The binder covers a largely hydrophobic stretch of strands on a PilZ domain-containing protein from Sphingomonas, along with neighboring loops and part of a helix. It is a 79-residue minibinder that meets this surface with its second and third helices and the loop between them.

Target sequence: MKTYRRLASDISHDLLDRRNCTRRAISLPVTIVTGFGDTHAAIVQNVSSRGFNIQSEYGVTIGRFLSLDIPGLAQYPGWVAWSYLGGFGLEVANPIPEQVIEHIVAMAVRYAA

Starting binder sequence: SYADRFRAFLEKLFPGEPKAAEERADSGRAFFDRMERRASGEGPAEIEDEESRVTPEEIERMMQIAINAFRAHLKILNQ

Computed backbone of the complex, before any changes:
Amino acid sequence: MKTYRRLASDISHDLLDRRNCTRRAISLPVTIVTGFGDTHAAIVQNVSSRGFNIQSEYGVTIGRFLSLDIPGLAQYPGWVAWSYLGGFGLEVANPIPEQVIEHIVAMAVRYAA
Amino acid sequence: SYADRFRAFLEKLFPGEPKAAEERADSGRAFFDRMERRASGEGPAEIEDEESRVTPEEIERMMQIAINAFRAHLKILNQ
């Protein structure tokens, strides 16, 4: 029992969303795929339901559309929500469920082994 | 709209449960609306690099990629 039968509209919705908003630190090699099919090497530094923080020398502009190829899983279309030197945040079109985040984390662990 | 087409395609994937997938498809609405606005000429008047361009072909490609990602998520969720 998670919230002692509290009203779902006020508290339990926020509690459930906290898990989906938590960023999981990983180190997973991935590929940036541009609109014309060009590819650039990158590393996912963390993942959450909203997307990925990505380390890459590929320079991007906020608002840019691109996709992220995670081998063995899928490509994720998204747009650059923020950027910094050496990386950027990609907000994905499809929010990533917690169970899929756990799957991605497991992939990163297996890659490192 | 591209967003409406994306939702319609997801409904075809699960014809017995179209409403169950609708909330997941709604998160893609902002993304495809943003792409559609960009393709309609919303952008800097200055020189844009080729990687900032949005064409109808790119939107179609992104839609297929989003659908495939959704399929991959469902396979994991159904384990």

Every structure here, and every gain, loss or lack of change in binding, is estimated by computation rather than measured. Each design mutates the template, meaning the best binder so far, and is compared with it.

What happens when Arg34→Leu is paired with Glu50→Leu? Arg34 in helix 2 rests on target Phe65 and Trp79, while Glu50 in the loop has no stable target partner.

Prediction: Computed affinity is about the same. Leu34 keeps both aromatic contacts, suggesting that a hydrocarbon chain suffices there, and Leu50 only grazes target Phe36. Neither mutation is kept.

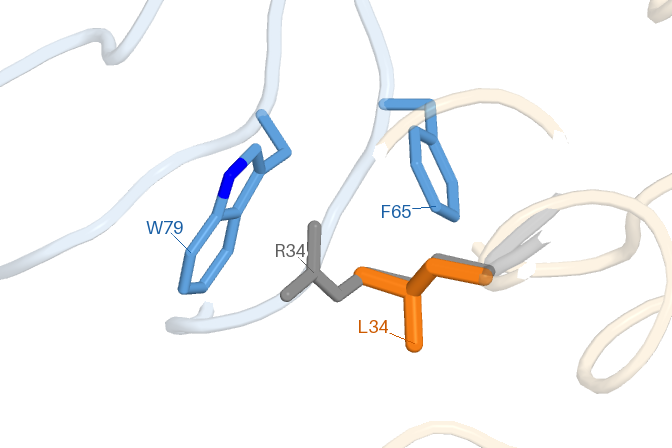
Arg34→Leu beside target Phe65 and Trp79, with the old side chain gray, the new one orange and target residues blue. Each close-up shows one of several predicted models, with close polar atoms joined by dashes; the text goes by what most predictions agree on, which may be fewer bonds.

How does Ser52→Thr fare? This loop serine lightly brushes target Arg64.

Prediction: The mutation is computed to be neutral and is set aside. Threonine, larger by a methyl group, lies against target Arg64, apparently adding too little to matter.

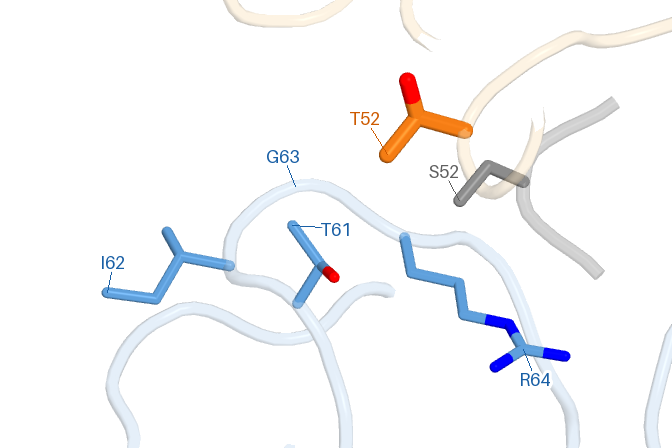
Ser52→Thr near target Thr61, Gly63 and Arg64.

What does Val54→Ile do in the loop, where valine leans on target Phe65?

Prediction: Expected binding hardly changes, so valine stays. Isoleucine meets the same ring, and either branched side chain seems adequate.

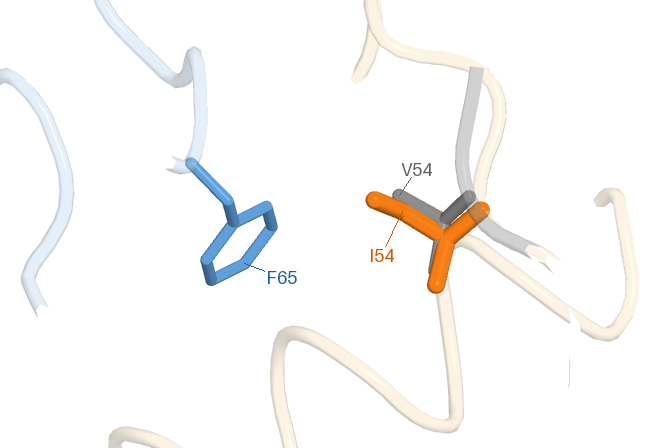
Val54→Ile next to target Phe65.

What follows from Arg61→Thr in helix 3? The arginine hydrogen-bonds to the backbone of target Thr34.

Prediction: Modelled affinity holds level, and the template stands. Threonine makes no lasting target contact, which suggests that the hydrogen bond contributes little.

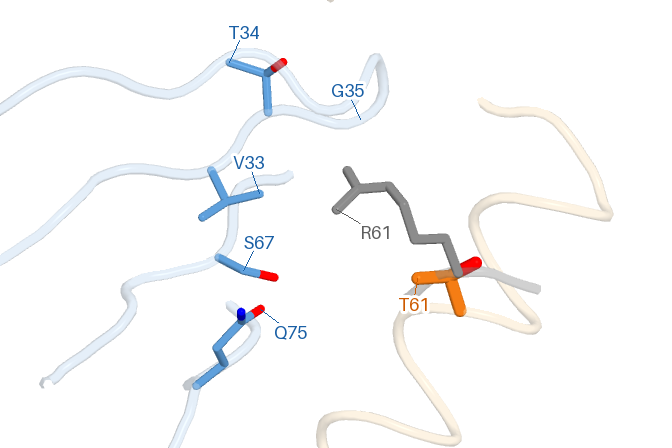
Arg61→Thr with target Thr34, Gly35 and Gln75.

How does the binder respond to Phe9→Lys? This helix 1 phenylalanine has no consistent contact with the target.

Prediction: The design is expected to be a stronger binder and becomes the template. Lys9 also stays off the target, and binder Arg61 loses its bond to target Thr34, so the contacts do not explain the gain.

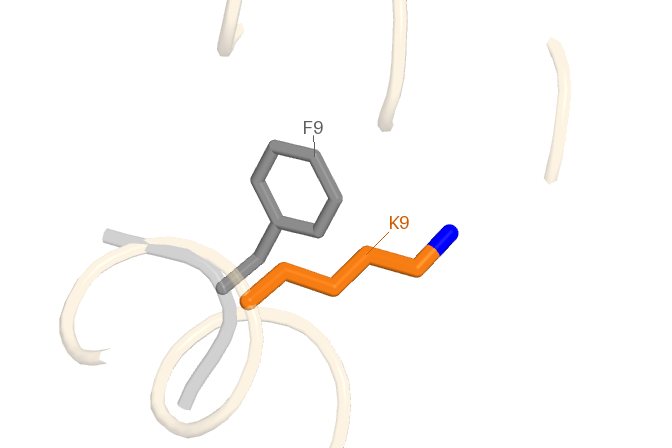
Phe9→Lys, with no target residue near enough to draw.

What is the effect of Phe31→Met? From helix 2, the ring sits against target Phe65, Pro77, Gly78, Trp79 and Ala93.

Prediction: The mutation is predicted to weaken binding, and Phe31 stays. Methionine loses target Trp79 while reaching the other partners. A thin, flexible chain probably fills this hydrophobic patch less well than a broad ring.

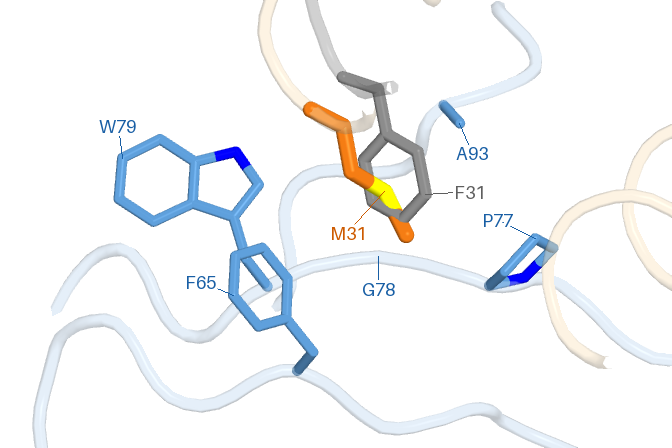
Phe31→Met among target Phe65, Pro77, Gly78, Trp79 and Ala93.

What about Phe31→Ser together with Ala66→Leu? Phe31 occupies the patch just described, and Ala66 in helix 3 just reaches target Pro77.

Prediction: This design is expected to be a far weaker binder and is dropped. No reliable bound arrangement emerges, so new contacts cannot be assigned. Small, polar serine may leave the patch unfilled, and leucine may crowd the interface, but their effects cannot be separated.

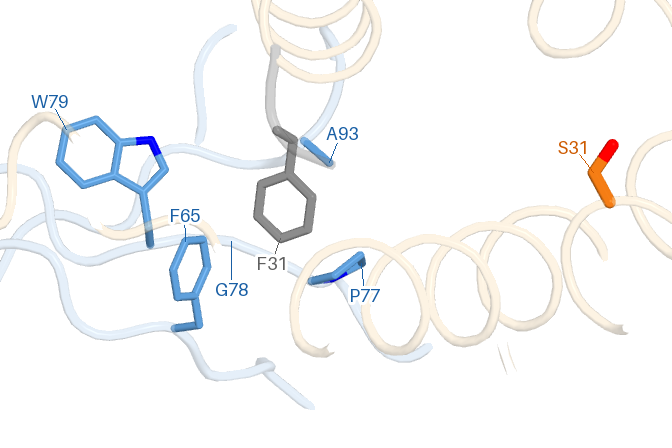
Phe31→Ser laid onto the template's pose, with target Phe65, Pro77 and Trp79.

What comes of Ala21→Val, at a helix 2 position with no regular target contact?

Prediction: Predicted affinity increases, and Val21 joins Lys9 in the template. Valine finds no steady partner on the target either, and binder His73 loses contact with target Pro97. The interface offers no clear explanation.

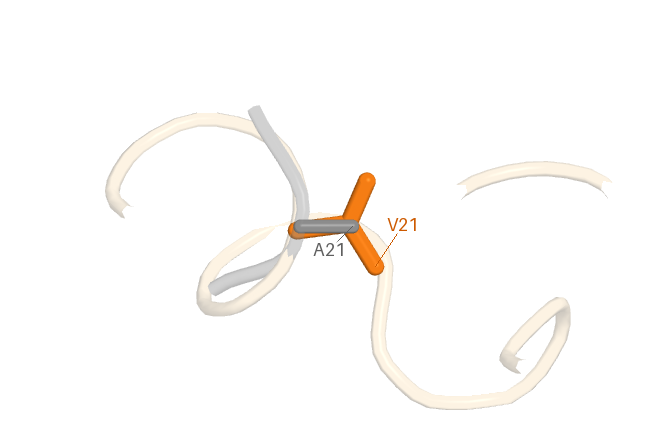
Ala21→Val, with no target residue within drawing range.

How does His73→Asp compare? In helix 3, the histidine hydrogen-bonds to target Tyr76 and lies against both that ring and target Val100.

Prediction: Binding is predicted to be much the same, and histidine remains. Aspartate keeps the hydrogen bond and the Val100 contact but no longer packs against Tyr76. Binder Ala69 now does, which may compensate.

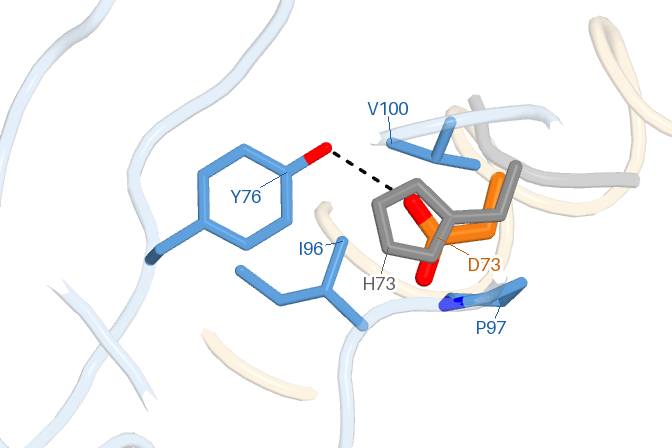
His73→Asp beside target Tyr76 and Val100.

What does Ala39→Leu bring? This helix 2 alanine makes no sustained contact with the target.

Prediction: The computed effect is neutral, leaving the template as it is. Leucine does not engage the target either, so its added hydrophobic surface probably goes unused.

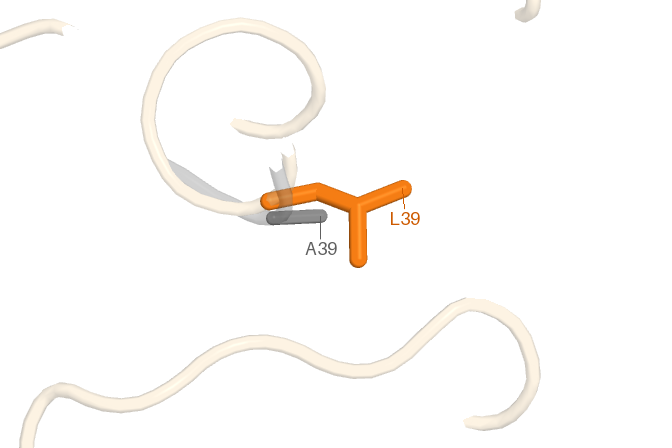
Ala39→Leu, with no target residue close enough to show.

What happens with Arg24→Tyr and Arg53→Ser? Arg24 in helix 2 rests on target Asn94 and hydrogen-bonds to it through both backbone and side chain. Arg53 in the loop lacks a settled target contact.

Prediction: Expected affinity is similar, and neither mutation is adopted. Tyr24 reproduces the interactions with target Asn94, which may be why it is tolerated, while Ser53 merely skims target Phe36.

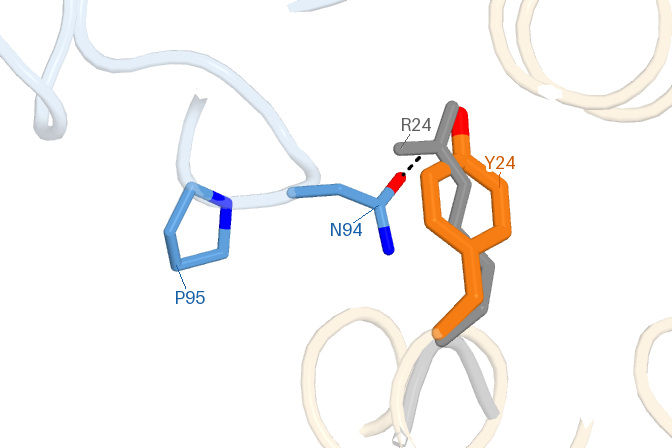
Arg24→Tyr with target Asn94 and Pro95.

How does Ala66→Phe fare? In the current template, this alanine lightly touches target Pro77 and Asn94.

Prediction: Predicted affinity decreases sharply, so alanine is retained. The ring presses on target Pro77 and Ala93, but binder Ser27 loses contact with target Pro95, and binder Glu51 loses a hydrogen bond to target Tyr58. The likely cause is too much bulk in a tight space, disturbing the fit elsewhere.

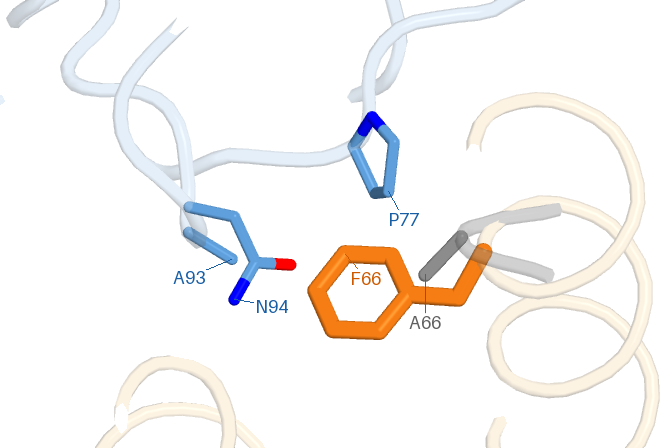
Ala66→Phe near target Pro77, Ala93 and Asn94.

What is the effect of Arg61→Tyr, given that the arginine now grazes target Gly35?

Prediction: Modelled binding is essentially unchanged, and Arg61 stays. Tyrosine hydrogen-bonds to target Gln75. As with threonine, the result suggests that hydrogen bonds here count for little, perhaps because water competes for them.

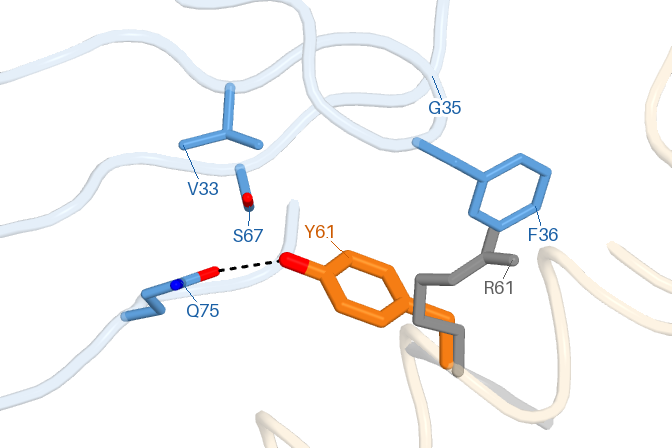
Arg61→Tyr with target Gly35, Ser67 and Gln75.

What if Arg24→Tyr is combined with Ile65→Met? Arg24 engages target Asn94, and Ile65 in helix 3 lies on target Gln75 and Pro77.

Prediction: The pair is computed to be neutral and is not carried forward. Tyr24 keeps its Asn94 interactions and adds target Tyr4, while Met65 keeps isoleucine's partners and adds target Ser67. The extra reach seems to be worth little.

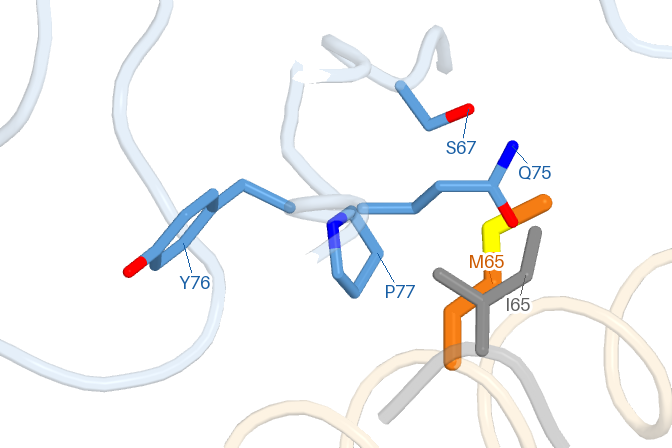
Ile65→Met beside target Ser67, Gln75 and Pro77.

What follows from Ala72→Ile in helix 3, where alanine brushes target Leu73 and Ala74?

Prediction: The design is expected to bind about as well as the template, which is retained. Isoleucine rests more fully on both residues, so the closer hydrophobic contact apparently brings no net benefit.

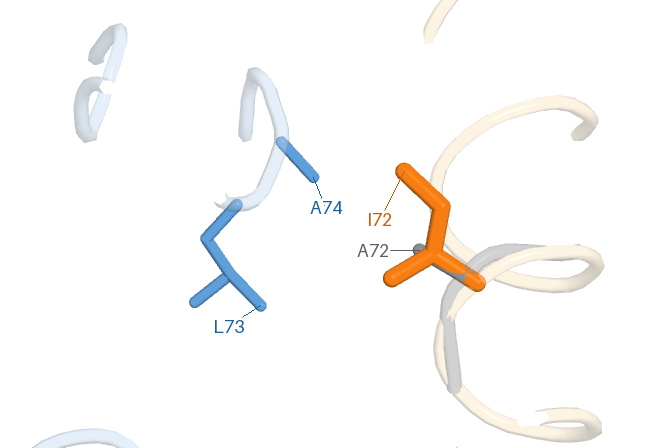
Ala72→Ile next to target Leu73 and Ala74.

How do Gly43→Glu and Glu58→Leu act together? Gly43 in the loop has no stable target partner, and Glu58 in helix 3 makes glancing contact with target Gly35.

Prediction: The pair is computed to be favorable, and both mutations enter the template. Glu43 stays off the target, while Leu58 settles against target Gly35, whose exposed backbone may suit a nonpolar neighbor better than a carboxylate. In the binder's loop, Ile47 now meets target Thr61, Asp49 forms a salt bridge with target Arg64, and Ser52 hydrogen-bonds to that arginine. Replacing a flexible glycine might help organize the loop, but neither mutation can be credited alone.

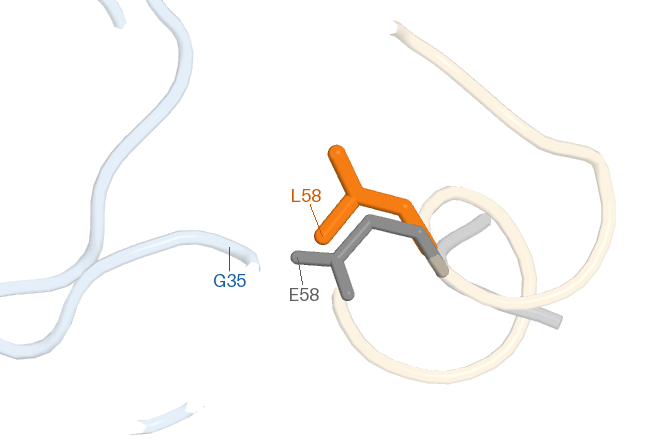
Glu58→Leu beside target Gly35.

The best design overall carries Phe9→Lys, Ala21→Val, Gly43→Glu and Glu58→Leu, and is expected to be a much stronger binder than the start.

Its sequence: SYADRFRAKLEKLFPGEPKAVEERADSGRAFFDRMERRASGEEPAEIEDEESRVTPELIERMMQIAINAFRAHLKILNQ

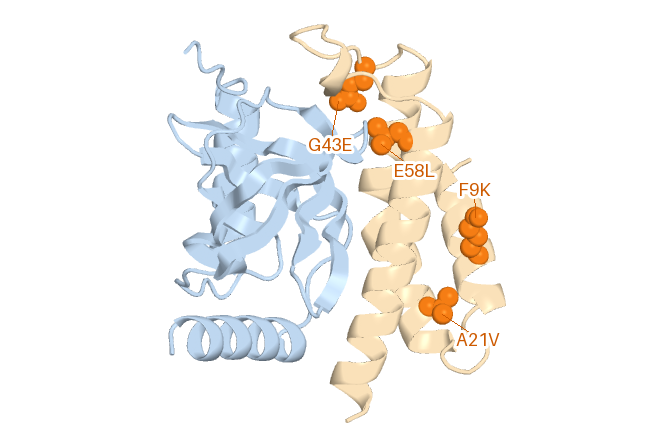
The whole final complex, with the target pale blue, the binder pale orange and side chains that differ from the start as orange spheres.

For this target, the predictions favor an aromatic ring at binder position 31, covering the patch around target Phe65, Pro77 and Trp79, and a small residue such as alanine at binder position 66. Binder Met35, Val54, Met62 and Ile65 add nonpolar contacts around that patch, and binder Ile76 and Leu77 reach the target's helix, though of these only positions 54 and 65 are varied. Also favored are binder Leu58 and Glu43 as a pair, with an acidic loop facing target Arg64, and binder Lys9 and Val21, for reasons the contacts leave open.

Binder positions 24, 34, 39, 50, 52, 53, 54, 61, 65, 72 and 73 accept the replacements tried with little predicted change, so an added contact does not by itself promise a gain. What the predictions advise against is trading binder Phe31 for a thinner or smaller side chain, or placing a bulky one at binder position 66.